Designing a minibinder for a TNT domain-containing protein

The target, a TNT domain-containing protein from Eubacteriales, or possibly one domain of it: MPAGTIIDRYGSQWGKYTSPAGVPYEQRALPYIENPNAYHKYEVLKPIDNVTISEIAPAFEQVGGGIQYELPNNIKKLKELDYIKEIK

The starting design, a minibinder of 90 residues: MTLAEFREAFDSFQTAFDTFLDSGAFSNPEARAEAARKAEELRRALENVQFHAFRENADAIERMRLRLETLIQRLRDGTIDPDYSLDFQV

The predicted pose of the binder on its target:
């Protein structure tokens, strides 16, 4: 995953599943409610290796179909190692 | 239980679990036991949720169930990994 990539997530820094920024909530098929306070956007500062890319299956009565990035560590660890930073 | 009720329960659990992790309480046996009780409640809620998209939901439910069972076991054994998460994107 190259530097400059913009990713987001609805969830805490203890998770590792993200999407390309702006993927609609219903395409993420998440098991919890859409909460604006849980939304976070990040910029990749250094190349991240070992990212798994997949298409999200329908689940939890959500349509799915969004792109998922599974990071090699959780957001907290990647921020501590200066791989990503939170942006607005 | 309805899906809406389950999603609220999940959000409540996730908030409590994030607080547990943020406070560094994973080294405290009493805090781990409380987190395990909350995770067990969510696991039981998952067993009772009603879904309409049966096949796709079955795979997601099984992955979530396995993650919850693993989390509960690690909380009870004191082997919780700070990199562990309850991300359920499939």
């Amino acid at each position: 995953m190259p530097a400059g990539t913009i990713i987001d997530r609805y969830g805490s820094q203890w998770g590792k599943y993200t999407s390309p920024a702006g993927v609609p909530y219903e395409q993420r098929a998440l098991p919890y409610i859409e909460n604006p306070n849980a939304y976070h956007k990040y910029e990749v500062l250094k190349p991240i290796d070992n990212v798994t890319i997949s298409e999200i299956a329908p689940a939890f009565e959500q349509v799915g179909g969004g792109i998922q990035y599974e990071l090699p560590n959780n957001i907290k660890k990647l921020k501590e190692l200066d791989y990503i930073k939170e942006i607005k | 239980m309805t899906l809406a009720e389950f999603r609220e329960a999940f959000d409540s659990f996730q908030t409590a679990f994030d607080t547990f992790l943020d406070s560094g309480a994973f080294s405290n046996p009493e805090a781990r036991a409380e987190a395990a009780r909350k995770a067990e409640e969510l696991r039981r809620a998952l067993e009772n949720v009603q879904f309409h998209a049966f096949r796709e939901n079955a795979d997601a439910i099984e992955r979530m169930r396995l993650r919850l069972e693993t989390l509960i076991q690690r909380l009870r054994d004191g082997t919780i990994d700070p990199d562990y998460s309850l991300d359920f994107q499939v």

The site was made mostly of target loops. The binder's first helix ran past the target's Pro31, Tyr32 and Ile33 toward Trp14, its third helix faced the target's Phe60, and its C-terminal tail lay by the strand residues Arg9, Tyr17 and Gln68. All structures and binding effects here were predicted by computation, and none was measured. Each mutant was made from, and compared with, the best design so far, which we will call the template.

After Arg7→Tyr + Asp87→Val, the predicted affinity for the target was far lower. In the first helix, Arg7 had hydrogen-bonded to the target backbone at Leu30 and Tyr32. In the tail, Asp87 had formed a salt bridge with the target's Arg9 and hydrogen bonds to the backbone at Lys16 and Tyr17. The mutant could not be placed reliably, and either loss might have been responsible.

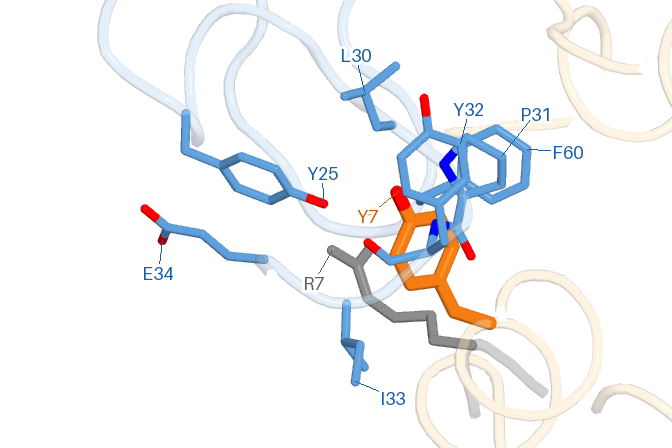
Arg7→Tyr, laid onto the earlier pose near target Leu30 to Glu34, with the old side chain gray, the new one orange and the target's residues blue. Only one of the repeated predictions is pictured each time, with dashes for its possible hydrogen bonds; the text counts only contacts that most of the models share.

With Met64→Val, the binder appeared in the model to bind much more tightly. Both side chains, in the third helix, rested against the target's Pro31 and Phe60. The gains lay elsewhere: the binder's Arg7 added contact and a backbone hydrogen bond with Ile33, and its Asp11 bonded to Asn35. Perhaps the shorter valine let the first helix settle closer. This mutant became the template.

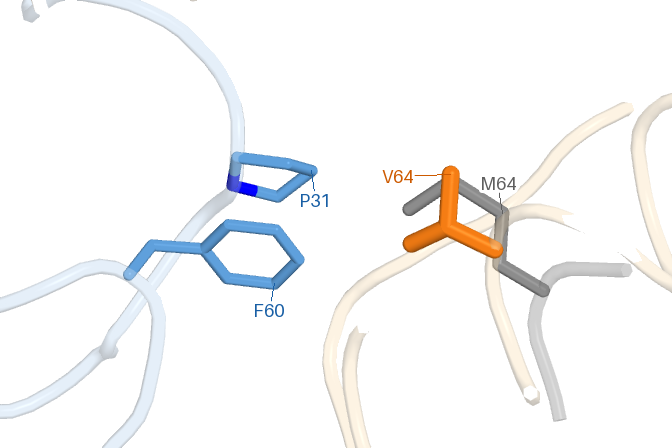
Met64→Val beside target Pro31 and Phe60.

Arg7→Trp likely made the binder far looser than the template. Arginine had reached the target backbone at Leu30 and Tyr32 while lying against Pro31, Tyr32, Ile33 and Gln62. With tryptophan, no dependable arrangement emerged. A rigid ring with a single donor presumably could not replace a flexible chain tipped with several.

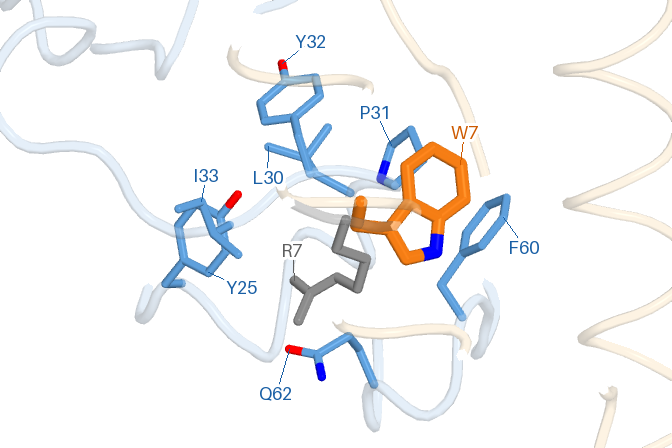
Arg7→Trp, laid onto the earlier pose near target Leu30 to Ile33 and Gln62.

Owing to Arg7→Asp, the modelled complex weakened greatly, and its geometry was again uncertain. Backbone carbonyl oxygens, arginine's probable partners on the target's Leu30 and Tyr32, need hydrogen-bond donors. Aspartate is short and negatively charged, and its side chain has none to offer.

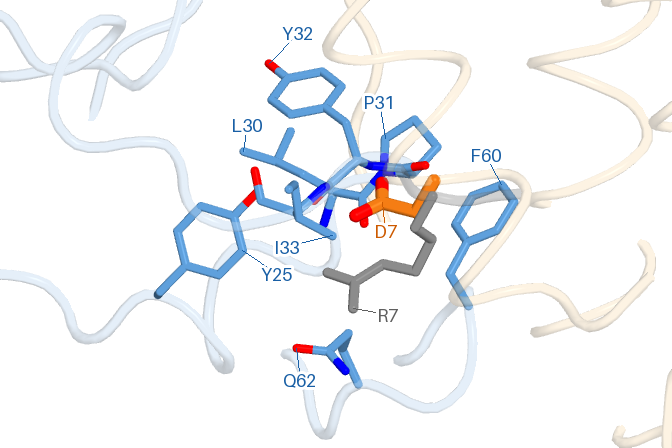
Arg7→Asp, laid onto the earlier pose near target Leu30 to Ile33 and Gln62.

Predicted binding after Phe6→Ile + Asp87→Trp was sharply reduced. Phe6, in the first helix, had only grazed the target's Pro31, whereas Asp87 had held the salt bridge to Arg9, which tryptophan cannot make. That made Asp87 the more obvious suspect, but with two substitutions and no trustworthy placement, the cause stayed open.

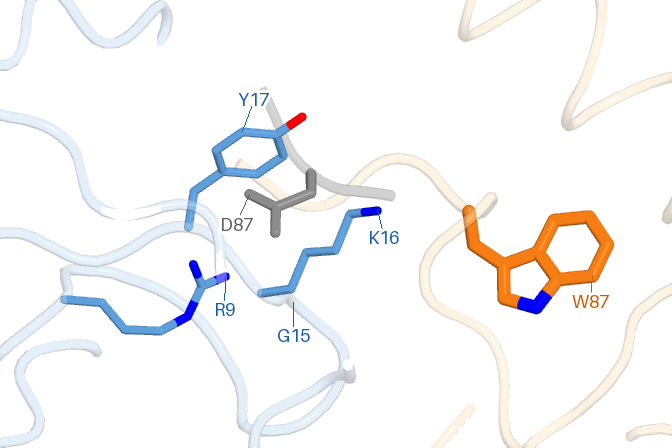
Asp87→Trp, laid onto the earlier pose near target Arg9, Gly15, Lys16 and Tyr17.

We then evaluated Phe51→Arg + Asp87→Arg, which badly hurt predicted binding. The loop residue Phe51 had brushed the target's Phe60 and Glu61, and its replacement found no lasting partner. Arg87 bonded through its backbone to the target's Arg9 and met Gly11 and Tyr32, but the salt bridge and the bonds to Lys16 and Tyr17 were gone. A positive charge beside Arg9 was plausibly unfavorable, though position 51 may have contributed.

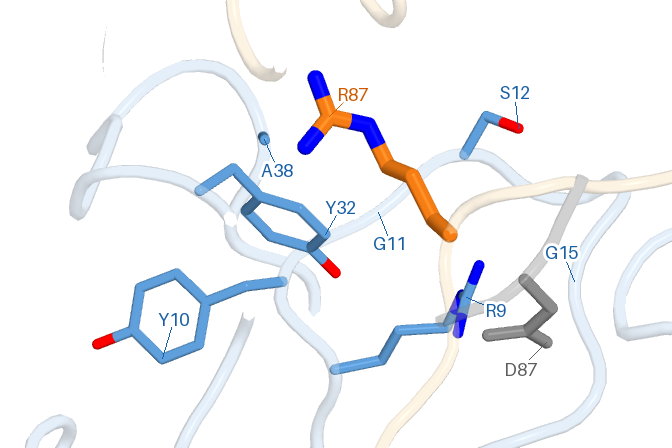
Asp87→Arg near target Arg9, Gly11 and Tyr32.

After Leu3→Tyr, the computed affinity was much lower. Near the start of the first helix, tyrosine touched the target's Phe60 and Glu61, just as leucine had. Farther along, however, the binder's Arg7 lost its backbone bond with Ile33, and Asp11 let go of Asn35. The larger ring may have nudged the helix out of position.

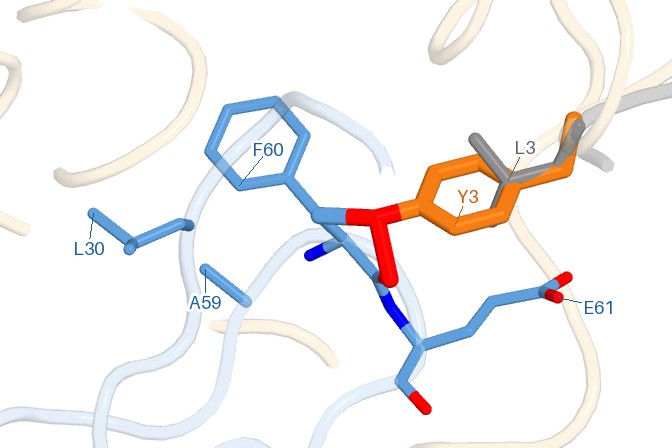
Leu3→Tyr beside target Phe60 and Glu61.

With Phe6→Val + Ser85→Gly, the binder was predicted to bind far less tightly. Position 6 lost its faint contact with the target's Pro31, while position 85, in the tail, still skimmed Trp14 but no longer Gly15. The binder's Arg7 also left Ile33, and Asp11 lost its bond to Asn35. Less support beneath the helix or a floppier tail could have been the reason, since the direct contacts explained little.

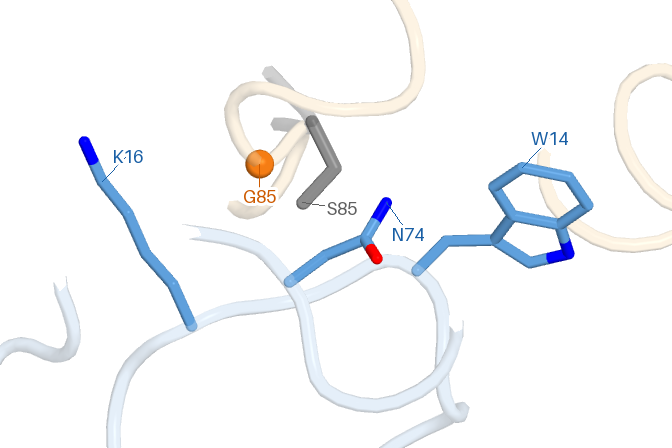
Ser85→Gly, with the old binder laid onto the new pose, near target Trp14, Lys16 and Asn74.

Arg7→Val made the binder, by prediction, a much looser one. Valine still touched the target's Pro31 and Tyr32, but the hydrogen bonds at this position vanished, as did the binder's Asp11 bond to Asn35. As with tryptophan and aspartate, the inference was that this loop needed arginine's reach and donors together.

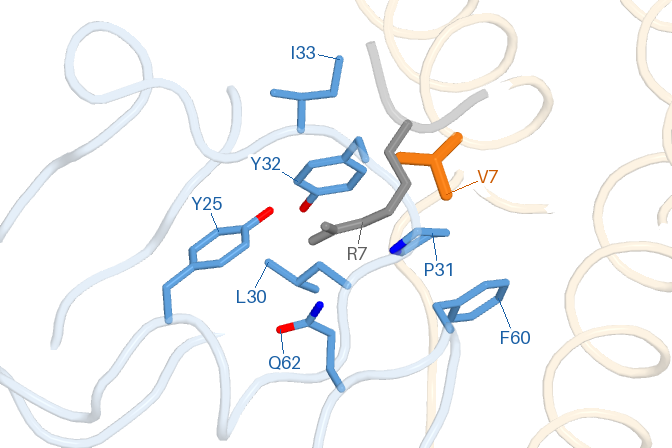
Arg7→Val near target Leu30 to Ile33 and Gln62.

Owing to Leu21→Met + Val90→Gln, the modelled complex strengthened. Methionine, in the first helix, lay against the target's Trp14 as leucine had. At the C-terminus, valine had scarcely reached the target's Gln68, whereas glutamine bonded to it through its own backbone and leaned on Ala57. The binder's Tyr84 also gained a backbone bond to Asn74. The tail seemed better secured, but neither substitution was tested alone. Both were carried into the template.

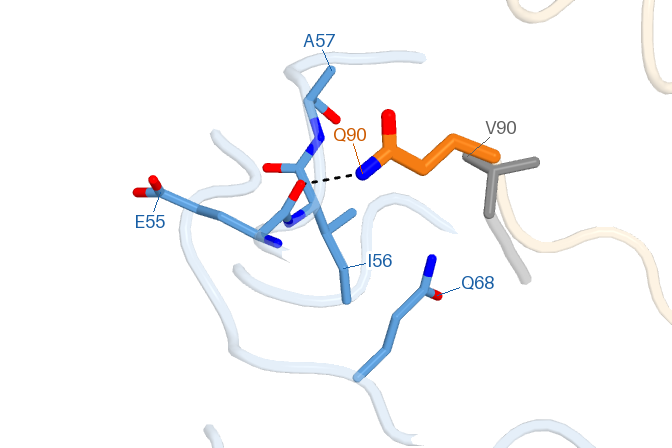
Val90→Gln near target Ile56, Ala57 and Gln68.

Binding after Phe6→Tyr + Phe10→Tyr was, in the calculation, greatly reduced. Tyr6 gained a hydrogen bond to the backbone of the target's Pro31, while Tyr10, a helical turn away, kept Tyr32 but lost Pro31. The binder's Arg7 lost its bond to Leu30, and Leu3 left Phe60 and Glu61. The added hydroxyls may have crowded a largely nonpolar patch, costing more than the new bond returned.

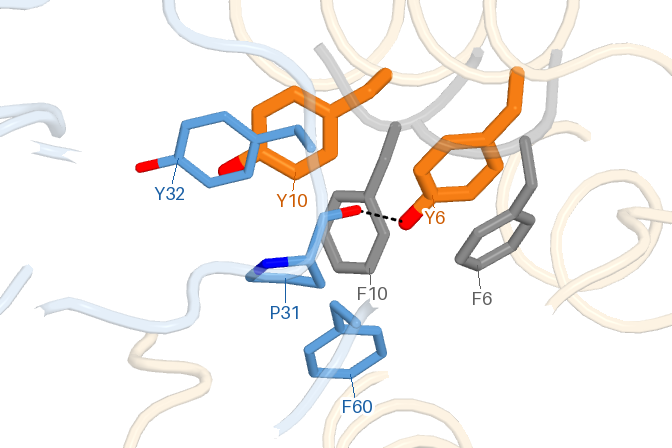
Phe6→Tyr + Phe10→Tyr near target Pro31, Tyr32 and Phe60.

We next evaluated Phe10→Val, which hurt predicted binding. Valine kept contact with the target's Pro31 and Tyr32, but the binder's Arg7 and Glu8 came away from Ile33. A broad phenyl ring probably covered the proline and tyrosine better and held the helix at a more suitable angle.

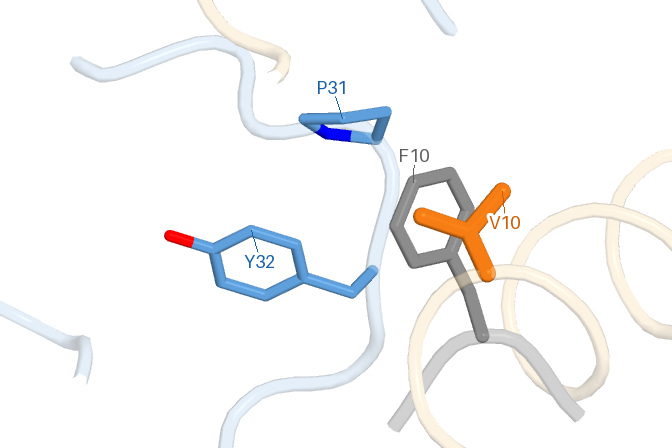
Phe10→Val beside target Pro31 and Tyr32.

After Phe88→Val + Gln89→Met, the expected affinity was about the same. In the tail, position 88 gave up the target's Pro31, and position 89 went from contacting Tyr17, Leu30 and Gln68 to merely grazing Tyr17. Meanwhile, the binder's Arg67 bonded to Tyr17, Leu86 met Trp14 and Gln90 met Leu30, which may have compensated. The template stayed as it was.

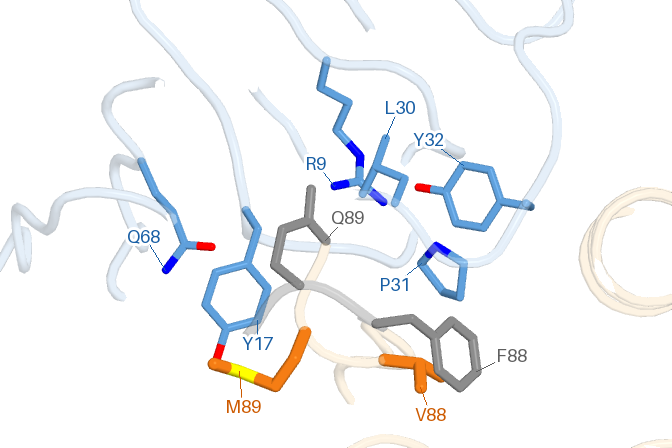
Phe88→Val + Gln89→Met near target Tyr17, Leu30, Pro31 and Gln68.

With Gln89→His, the binder appeared to bind more tightly in the prediction. Histidine stayed against the target's Tyr17 and Leu30 and dropped Gln68. No new contact accounted for the gain, though a flat, less flexible ring may have fitted these aromatic and aliphatic neighbors better. His89 joined the template.

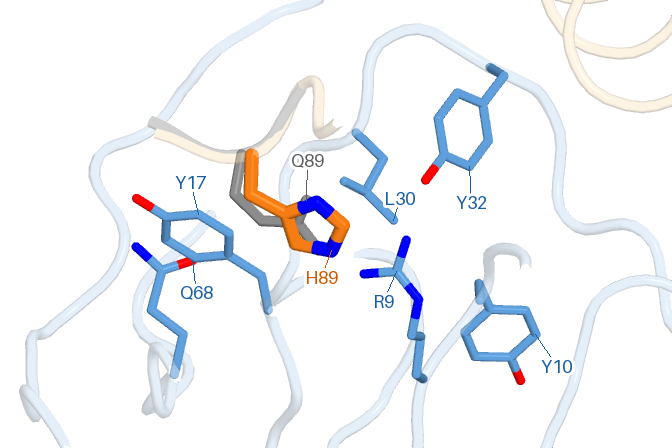
Gln89→His near target Tyr17, Leu30 and Gln68.

Arg7→Gln + Pro82→Gly likely made the binder far looser than the template. Glutamine bonded to the backbone of the target's Ile33 but not to Leu30 or Tyr32, and the binder's Leu3 lost Phe60 and Glu61. Gly82, in the tail, kept proline's backbone bond to the target's Asn74. The result fitted the earlier substitutions of Arg7, although glycine's flexibility could have added to the cost.

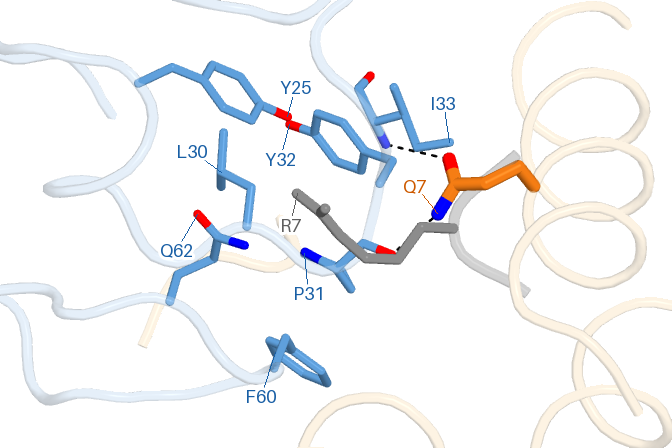
Arg7→Gln near target Leu30 to Ile33 and Gln62.

With Ala58→Arg, the modelled complex stayed about as strong as before. Neither residue at this third-helix position made a lasting contact with the target, which probably explained the tolerance. Elsewhere, the binder's Asp87 gained a bond to the Tyr17 backbone, while Glu56 lost one to Glu61 and Val64 slipped off Pro31. The substitution was not kept.

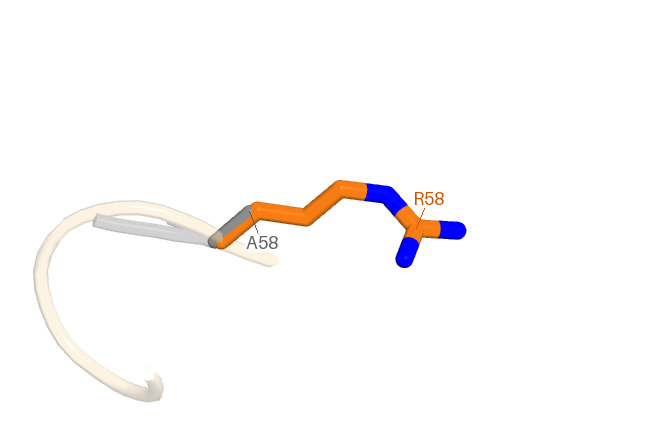
Ala58→Arg, with no target residue close enough to be drawn.

The best design overall carried Leu21→Met + Met64→Val + Gln89→His + Val90→Gln. It was predicted to bind far better than the starting design, with a confidently modelled interface.

Its sequence was: MTLAEFREAFDSFQTAFDTFMDSGAFSNPEARAEAARKAEELRRALENVQFHAFRENADAIERVRLRLETLIQRLRDGTIDPDYSLDFHQ

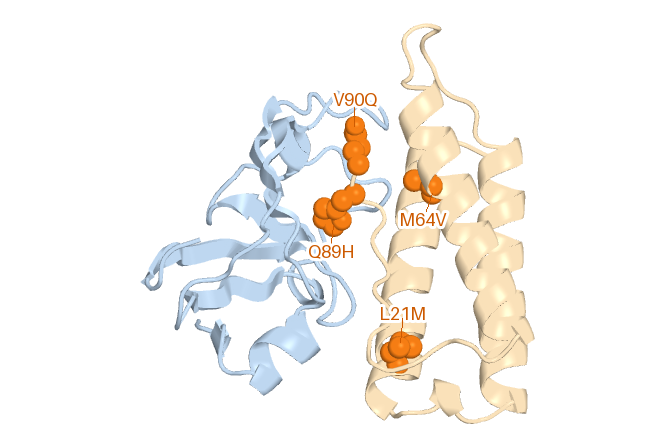
The final complex, with the target pale blue, the binder pale orange and the side chains that differ from the start as orange spheres.

So what did this target want? The predictions favored, above all, arginine at binder position 7, long enough to donate hydrogen bonds to the target backbone at Leu30 and Tyr32. Around the target's Pro31, Tyr32 and Phe60, they favored nonpolar side chains of the right size: phenylalanine over valine at 10, leucine over tyrosine at 3, and valine over methionine at 64. The binder's Asp11 bond to Asn35 and Arg7 contact with Ile33 seemed to signal a well-seated first helix, whose far end met the target's Trp14 through Met21 and Asp22.

In the tail, the predictions favored histidine at 89 against the target's Tyr17 and Leu30, and glutamine at 90, judged only together with Met21. They also supported keeping Asp87 opposite the target's Arg9, and keeping Phe6, though neither was changed alone. Position 58 and the pair at 88 and 89 tolerated the substitutions tried. The things to avoid, on this computed evidence, were replacing Arg7, removing the negative charge at 87, and adding bulk or hydroxyls where the first helix met the target's Pro31 and Phe60.